Designing a minibinder against a putative plasmid conjugal transfer protein

The target was a putative plasmid conjugal transfer protein from Desulfovibrionaceae.

Target sequence: MPSKKMHVSTYLTAEEYAEVKANADRAYLSLSRFLRLTSMGQPVKSLEYEKERMELRALKGTIGQIGGLLKQAIVQDAAPREQINHLLRKLDSCRLDIQTLIRKIGA

Starting binder sequence: DSENYEGLSREELIEALVDPVVEFYETLFELVQAVAEKNLELGAQLAKGLIENIEKVIEETKNPEMKKMLSEVLEEVIDYYEELEEALS

In silico complex, binder last:
Amino acid sequence: MPSKKMHVSTYLTAEEYAEVKANADRAYLSLSRFLRLTSMGQPVKSLEYEKERMELRALKGTIGQIGGLLKQAIVQDAAPREQINHLLRKLDSCRLDIQTLIRKIGA
Amino acid sequence: DSENYEGLSREELIEALVDPVVEFYETLFELVQAVAEKNLELGAQLAKGLIENIEKVIEETKNPEMKKMLSEVLEEVIDYYEELEEALS
């Protein structure tokens, strides 16, 4: 269906424009989309956490892989020695990755 | 560390998983707490997911030490989750 969006315009001072543009860039949004979302009450704070959400998504895949390996080791009792050793190494490396993310969040 | 596991039988290696698995979930809980300090709603969502994940491992494992230790972690995460939900209400 074609868009029925209405056009609206306004004027900003150079200082206002620079601030709005910086906020939109930090949120990874076009100026137009940023203005539309924020004028509808979208919290800027929720937009600022998108980078952390991307890092959490990348970690989710690794956590899922650990879950599968753990299930094979615990439930199926069919995992060979080498697979259990791999799981032990994976648990350690993933824990270190999580600790790195914790430091980034707290910074 | 691979040297620490050399000479262990398969059953002994499975027993050796207890501490690393518990440490892994404790570290995930720390992550949940760090997230919740910045974004209460996201922290609560992650806490709920962590509870479900730990509950599944407790149900599936036949290792009584893993059940016991993960149950202690689970209790802490549940208590924390209830605090987050109260703060959101």
């Amino acid at each position: 269906m074609p868009s029925k969006k209405m056009h609206v315009s306004t004027y900003l001072t150079a200082e206002e424009y620079a601030e709005v543009k910086a906020n939109a860039d930090r949120a990874y949004l076009s100026l137009s989309r940023f203005l539309r979302l924020t004028s509808m009450g979208q919290p800027v704070k929720s937009l600022e956490y998108e980078k952390e959400r991307m890092e959490l998504r990348a970690l989710k895949g690794t956590i899922g892989q650990i879950g599968g390996l753990l299930k094979q080791a615990i439930v199926q009792d069919a995992a060979p020695r080498e697979q259990i050793n791999h799981l032990l190494r994976k648990l350690d490396s993933c824990r270190l990755d999580i600790q790195t993310l914790i430091r980034k969040i707290g910074a | 560390d691979s040297e620490n596991y050399e000479g262990l039988s398969r059953e002994e290696l499975i027993e050796a998983l207890v501490d690393p698995v518990v440490e892994f979930y404790e570290t995930l809980f720390e992550l949940v707490q760090a997230v919740a300090e910045k974004n209460l709603e996201l922290g609560a969502q992650l806490a709920k997911g962590l509870i479900e994940n730990i509950e599944k491992v407790i149900e599936e494992t036949k290792n009584p030490e893993m059940k016991k230790m993960l149950s202690e972690v689970l209790e802490e995460v549940i208590d924390y989750y209830e605090e987050l939900e109260e703060a959101l209400s």

Every structure and every effect on binding described here was predicted by computation, not measured.

1. The first mutant, p.Arg10Leu/p.Leu13Pro/p.Leu42Asn, ranked far worse than the starting design, which remained the incumbent, or best design so far. In that design, binder Arg10 hydrogen-bonded to the backbone of target Ala79, Leu13 rested against target Arg81 and Ile84, and Leu42 lay against target Arg53. The mutant could not be placed reliably. A proline inside the binder's first helix was a plausible culprit, since it cannot donate a backbone hydrogen bond, but the swaps were not tested separately.

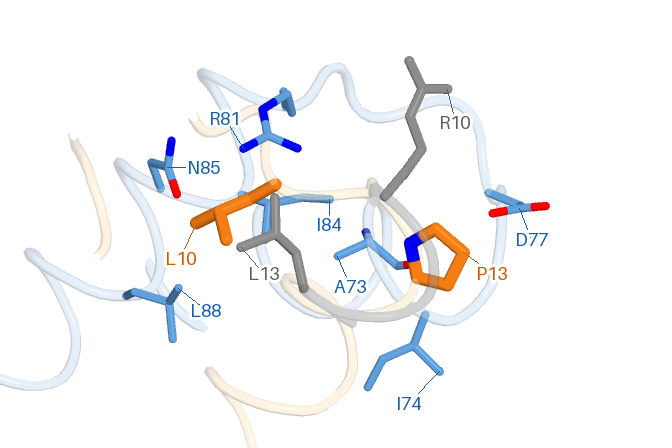
The swaps p.Arg10Leu/p.Leu13Pro are laid onto the earlier pose, with old side chains gray, new ones orange and target residues, including Ile74, Arg81 and Ile84, blue. Only one of the repeated predictions is pictured each time, with dashes for its possible hydrogen bonds; a bond that most other predictions lack is treated as absent in the text.

2. With p.Asp1Ser/p.Pro20Thr, the binder was more likely to bind, by the model, and became the incumbent. Pro20, in the first helix, had touched target Leu88, and Thr20 reached target Leu91 as well. Ser1 only brushed target Arg89. Elsewhere, binder Tyr5 gained a hydrogen bond to target Asp92 and binder Glu23 a salt bridge to target Arg95, while binder Ile14, Lys38 and Glu60 lost some packing. Removing the proline may have let the helix settle more regularly against the target.

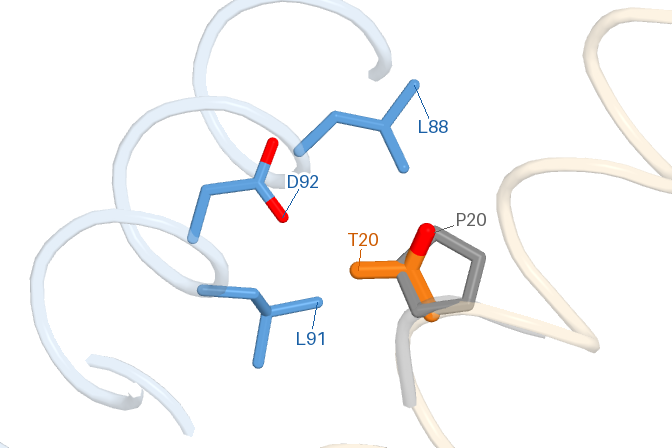
The swap p.Pro20Thr appears beside target Leu88, Leu91 and Asp92, with the old binder laid onto the new pose.

3. Next came p.Tyr5Met/p.Asn39Tyr/p.Glu41Trp, which ranked worse and was dropped. Tyr5, in the binder's opening loop, had lain against target Leu88 and hydrogen-bonded to target Asp92, with a backbone hydrogen bond to target Arg81. Methionine, lacking both ring and hydroxyl, only skimmed that region. Binder Tyr39 gained packing against target Tyr49, while Trp41 found no lasting partner. Gains at that end of the interface apparently did not repay the loss in the opening loop.

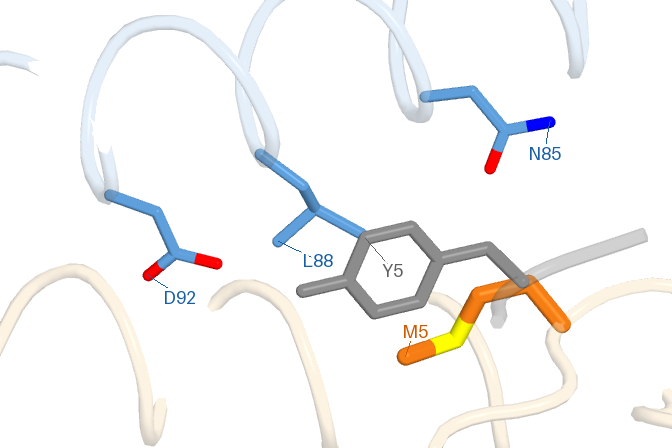
The swap p.Tyr5Met is shown with target Asn85, Leu88 and Asp92.

4. The pair p.Tyr5His/p.Phe24Ile left the binder far less likely to bind, by the model. In the incumbent's first helix, Phe24 sat among target Ile66, Leu91, Cys94, Arg95 and Ile98, a mostly hydrophobic patch. A shorter, branched isoleucine might have filled it poorly, and histidine might not have matched the reach of Tyr5. No dependable complex emerged to distinguish these possibilities.

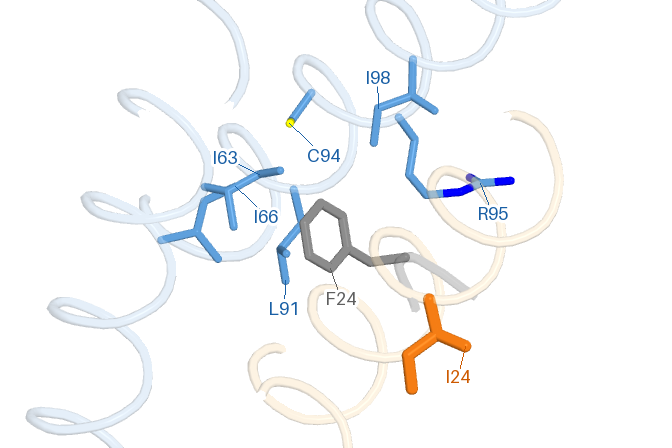
The swap p.Phe24Ile is overlaid on the earlier pose amid target Ile63, Ile66, Leu91, Cys94, Arg95 and Ile98.

5. The mutant p.Tyr25Phe/p.Leu28Pro/p.Asn39Leu ranked far worse, and its position on the target was uncertain. Binder Leu28 had nestled against target Ile63 and Ile98, whereas Tyr25 and Asn39 made only glancing contacts. Proline at position 28 probably both removed hydrophobic packing and disturbed the main binding helix, though its effect was not isolated.

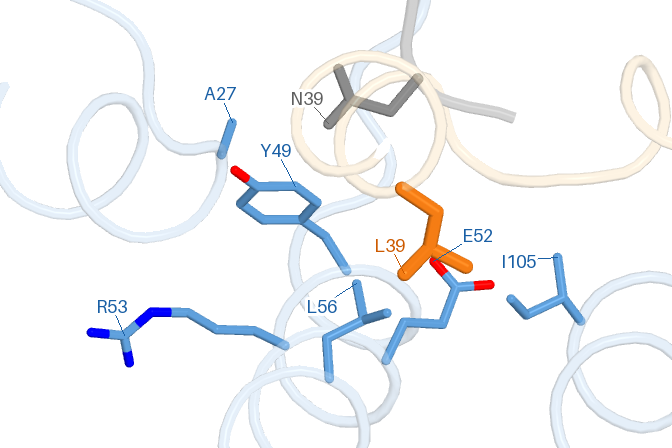
The swap p.Asn39Leu is overlaid on the earlier pose near target residues including Ala27, Tyr49 and Arg53.

6. After p.Glu23Arg/p.Leu88Phe, the ranking was essentially unchanged, and the incumbent stayed. Binder Arg23 still lay against target Arg95 but could not form the salt bridge that glutamate had made. The binder's own position 88, in its third helix, had no stable target contact before or after. With binder Leu46 also gaining contact with target Leu56, the salt bridge seemed dispensable here.

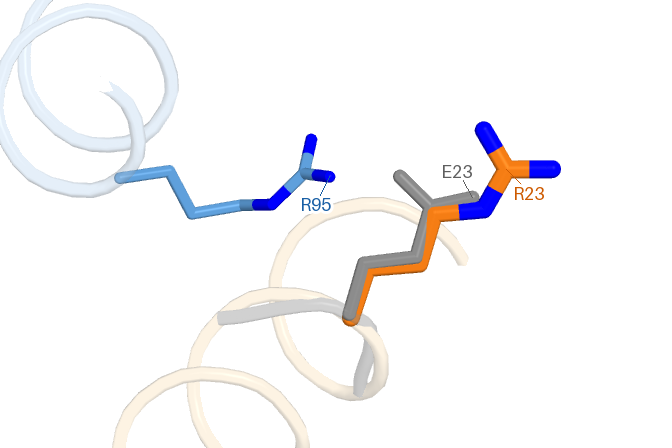
The swap p.Glu23Arg is shown next to target Arg95.

7. The model rated p.Ser2Asp/p.Lys38Leu less likely to bind. Binder Lys38, at the end of the first helix, had touched target Ile105 while sitting near the like charge of target Lys45. Leucine kept that packing, removed the charge and added contact with target Tyr49. Binder Asp2 just reached target Arg89 and Asp92, a mix of charges. These contacts did not explain the decline.

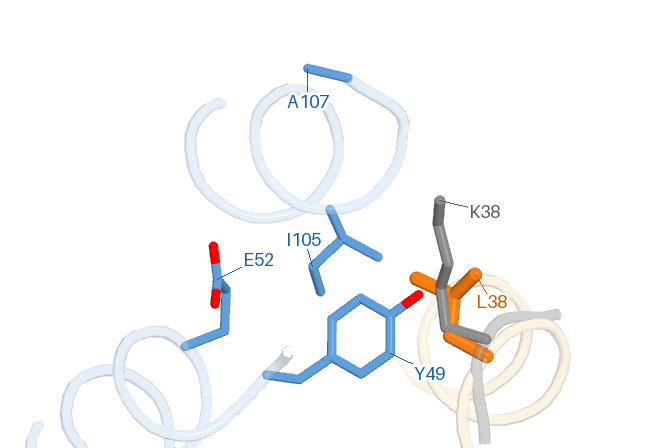
The swap p.Lys38Leu is shown with target Tyr49, Glu52, Ile105 and Ala107.

8. Combining p.Tyr5Phe/p.Thr20Val/p.Leu42Tyr gave a mutant that ranked far worse. Phe5 still touched target Leu88 but had no hydroxyl for target Asp92. Val20 kept threonine's contacts, and Tyr42 leaned on target Leu56. Binder Leu17 lost its contact with target Ile84, and binder Glu23 its salt bridge. The missing hydrogen bond at position 5 may have contributed, although either other swap could have shared the blame.

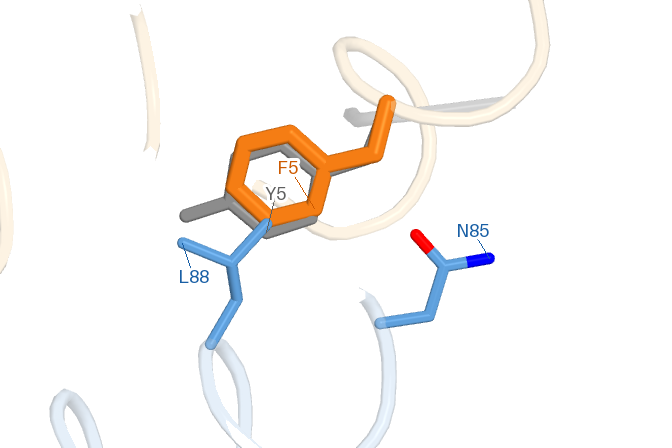
The swap p.Tyr5Phe appears with target Asn85 and Leu88, the old binder laid onto the new pose.

9. For p.Leu13Asp/p.Leu31Val, binding was far less likely, by the model, and no trustworthy placement was found. Both leucines belonged to the binder's first helix, Leu13 meeting target Arg81 and Ile84, and Leu31 meeting target Ile98, Leu101 and Ile102. Aspartate would have put a charge against nonpolar surface, despite the nearby arginine, and valine may have been too short for its patch.

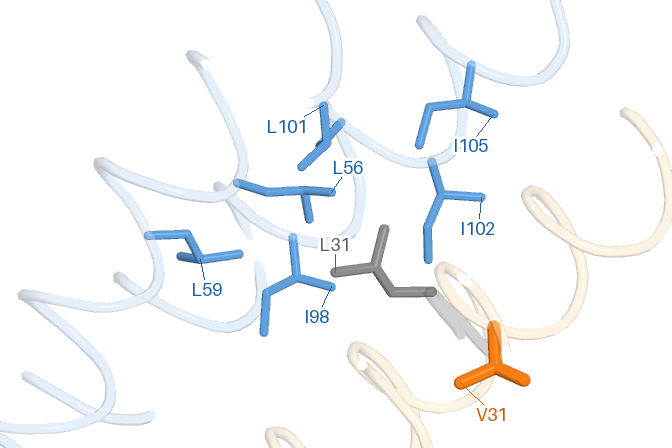
The swap p.Leu31Val is overlaid on the earlier pose among target residues including Ile98, Leu101 and Ile102.

10. The swaps p.Val21Ala/p.Phe24Leu together ranked far worse. Binder Ala21 still touched target Leu70. Leu24 kept target Ile66, Leu91 and Arg95 but no longer reached Cys94 or Ile98. Nearby packing also rearranged, with binder Leu17 trading target Ile84 for Ala73. The lost contacts suggested that this patch needed the breadth of an aromatic ring.

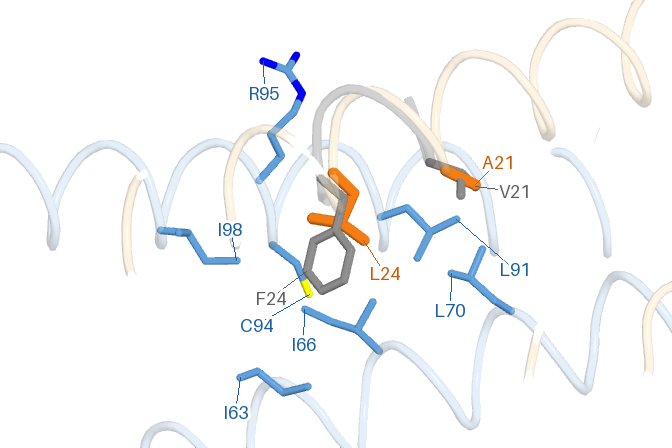
The swaps p.Val21Ala/p.Phe24Leu are shown with target residues including Ile66, Leu70, Leu91, Cys94 and Ile98.

11. The mutant p.Glu23Arg/p.Glu30Arg ranked worse than the incumbent. Binder Arg23 put a positive charge beside target Arg95 in place of a salt bridge, while position 30 grazed target Ile102 with either side chain. Because Arg23 had been tolerated in mutant 6, the cost may have come from Arg30 or from reversing both charges on one helix.

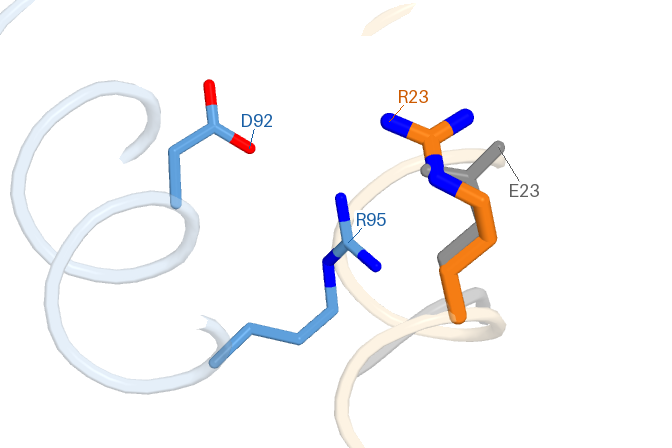
The swap p.Glu23Arg is shown with target Asp92 and Arg95.

12. Then came p.Val21Ala/p.Leu42Glu/p.Glu65Lys, which ranked better and took over as the incumbent. Leu42, in the binder's second helix, had only skimmed target Leu56. Glu42 lay along target Arg53, formed a salt bridge with it and hydrogen-bonded to target Tyr49. Ala21 kept target Leu70, Lys65 made no lasting contact, and binder Glu60 regained target Val75. A carboxylate suited to this polar edge was the likeliest source of the gain. The tolerance of Ala21 also pointed to Leu24 as the trouble in mutant 10.

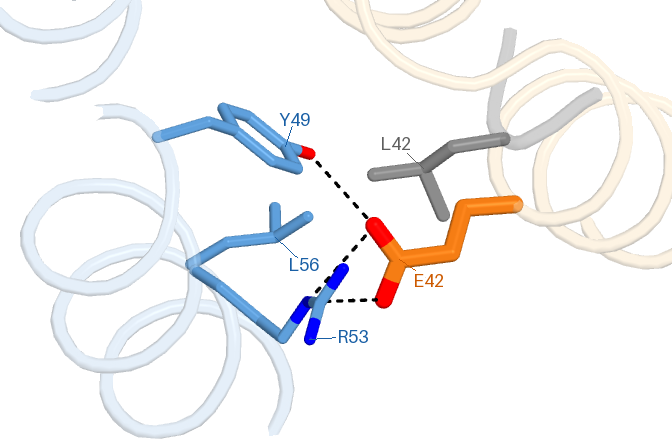
The swap p.Leu42Glu is shown with target Tyr49, Arg53 and Leu56.

13. With p.Ala34Val/p.Glu42Ile, the binder was less likely to bind, by the model. Ile42 lost glutamate's links to target Tyr49 and Arg53. The binder also adopted a different pose, so position 34, formerly near target Ile102 and Ile105, now met target Gln83. Either the loss of the polar anchor or extra bulk at position 34 could have displaced it.

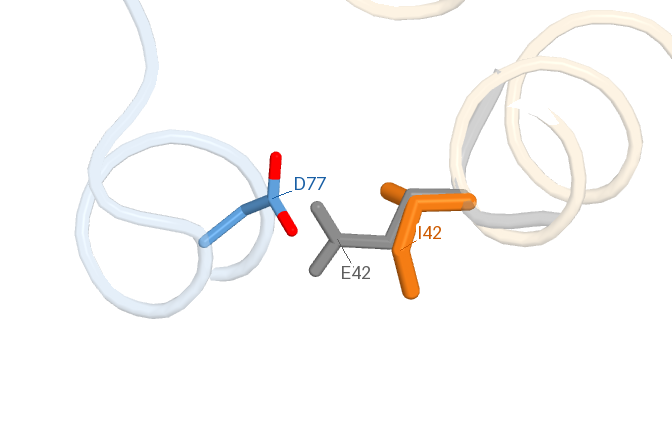
The swap p.Glu42Ile appears with target Asp77, the old binder laid onto the new pose.

14. The trio p.Glu6Trp/p.Ala16Ser/p.Tyr25Leu ranked far worse. Trp6 had no stable partner, Ser16 grazed target Leu88 as alanine had, and Leu25 lost tyrosine's contact with target Leu70. The binder shifted, separating its Tyr5 from target Leu88 and Asp92, and its Leu17 from target Ile84. The damage may therefore have been indirect, and it could not be assigned to one swap.

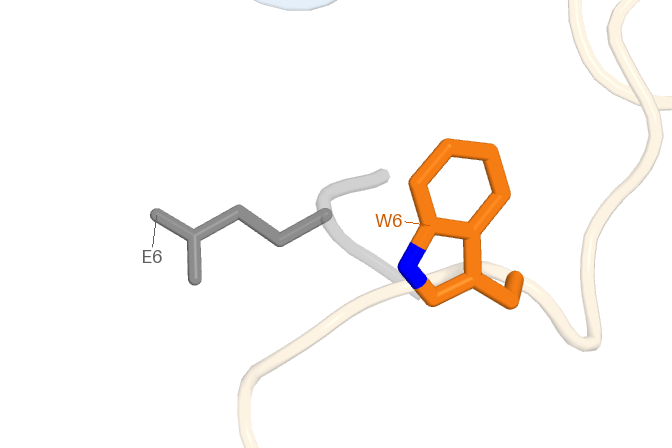
The swap p.Glu6Trp is shown with the old binder laid onto the new pose and no target residue near enough to draw.

15. The model judged p.Glu3Arg/p.Leu13Thr far less likely to bind and gave it no reliable position. Binder Glu3 had made no lasting contact, whereas Leu13 was tucked against target Arg81, Ile84 and Leu88. Threonine is shorter, more polar and less favorable in a helix, which made it the stronger suspect.

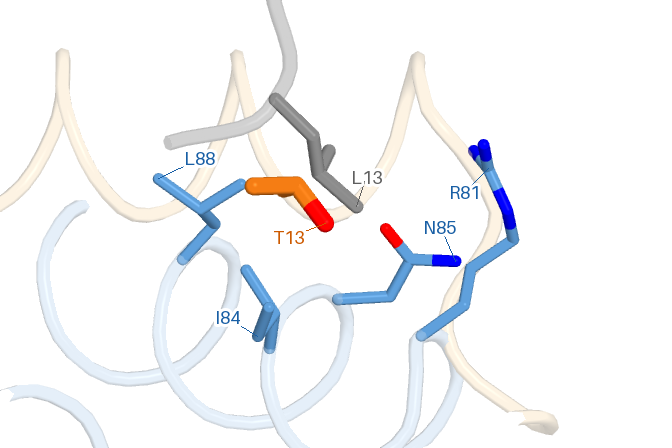
The swap p.Leu13Thr is overlaid on the earlier pose with target Arg81, Ile84, Asn85 and Leu88.

16. The mutant p.Leu13Phe/p.Glu23Ser ranked far worse, again without a dependable complex. Serine could not keep the salt bridge to target Arg95, but mutant 6 had managed without it. Suspicion thus fell on binder Phe13, whose ring, though hydrophobic, may have been the wrong shape for the space beside target Ile84 and Leu88.

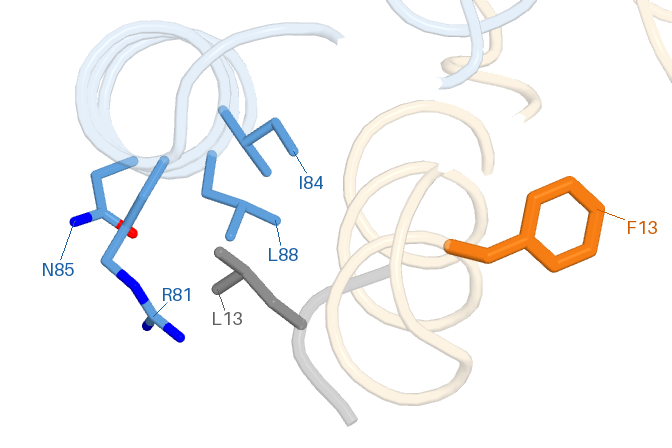
The swap p.Leu13Phe is overlaid on the earlier pose with target Arg81, Ile84, Asn85 and Leu88.

17. The pair p.Ile14Gln/p.Tyr25Lys made the binder more likely to bind, by the model, and was carried forward. Gln14 only brushed target Ile84, like the isoleucine before it, and Lys25 gave up the contact with target Leu70. Binder Val57 now met Leu70, and Phe24 gained packing against target Arg95, while Glu60 lost target Val75. Polar residues on the flanks of the first helix may have allowed a better fit, but the contacts offered no clear explanation.

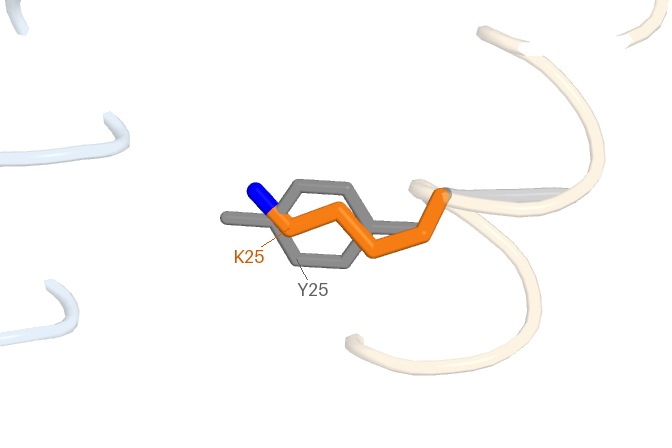
The swap p.Tyr25Lys is shown with the old binder laid onto the new pose and no target residue near enough to draw.

18. With p.Tyr5His/p.Leu46Lys, the design ranked far worse and could not be placed with any certainty. Binder Tyr5 had held target Leu88 and Asp92, while Leu46 lay lightly against target Leu56 and Lys60. Histidine may have weakened the loop's hold, and the new lysine may have been repelled by target Lys60. As in mutant 4, His5 was not tested alone.

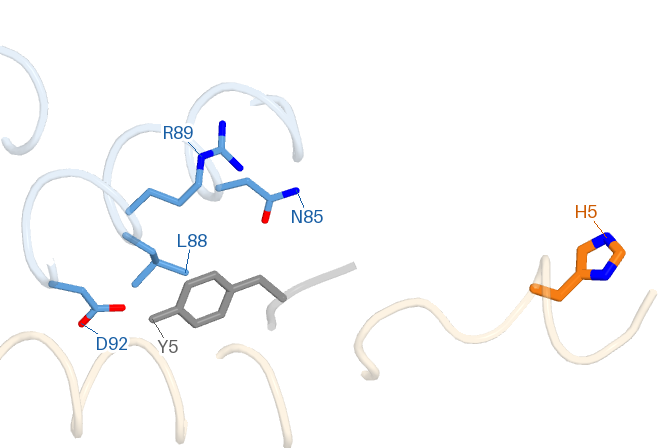
The swap p.Tyr5His is overlaid on the earlier pose with target Asn85, Leu88, Arg89 and Asp92.

The best design overall was mutant 17, which ranked far better than the start and had a confidently predicted interface. It carried p.Asp1Ser/p.Ile14Gln/p.Pro20Thr/p.Val21Ala/p.Tyr25Lys/p.Leu42Glu/p.Glu65Lys.

Final binder sequence: SSENYEGLSREELQEALVDTAVEFKETLFELVQAVAEKNLEEGAQLAKGLIENIEKVIEETKNPKMKKMLSEVLEEVIDYYEELEEALS

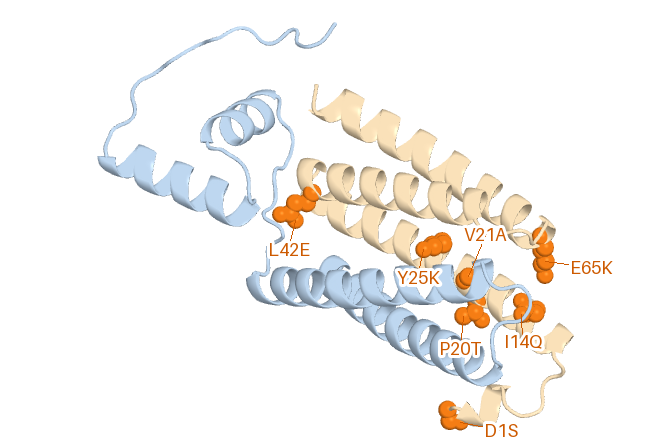
The whole final complex is shown with the target pale blue, the binder pale orange and side chains that differ from the start as orange spheres.

The predictions favored a binder whose first helix laid a hydrophobic face along the target's helices. Binder Leu13 and Leu17 covered the region around target Ile84, Phe24 filled the patch among target Ile66, Leu91, Cys94 and Ile98, Leu28 met target Ile63, and Leu31 met target Ile98, Leu101 and Ile102. Leucine at 13 and phenylalanine at 24 looked especially worth keeping, since every mutant that replaced either ranked far worse, though always alongside other swaps. Threonine suited position 20, alanine sufficed at 21, and positions 14 and 25 accepted polar side chains.

Around that core, the predictions favored tyrosine at binder position 5, with its ring on target Leu88 and its hydroxyl toward target Asp92, and glutamate at 42, opposite target Arg53. The salt bridge from binder Glu23 to target Arg95 seemed less essential. The predictions disfavored mutants that put proline in the first helix, shrank or charged its main hydrophobic anchors, or reversed the charges at both 23 and 30. Added hydrophobic contact at the edge, through binder positions 38, 39 or 42, never came with a better ranking.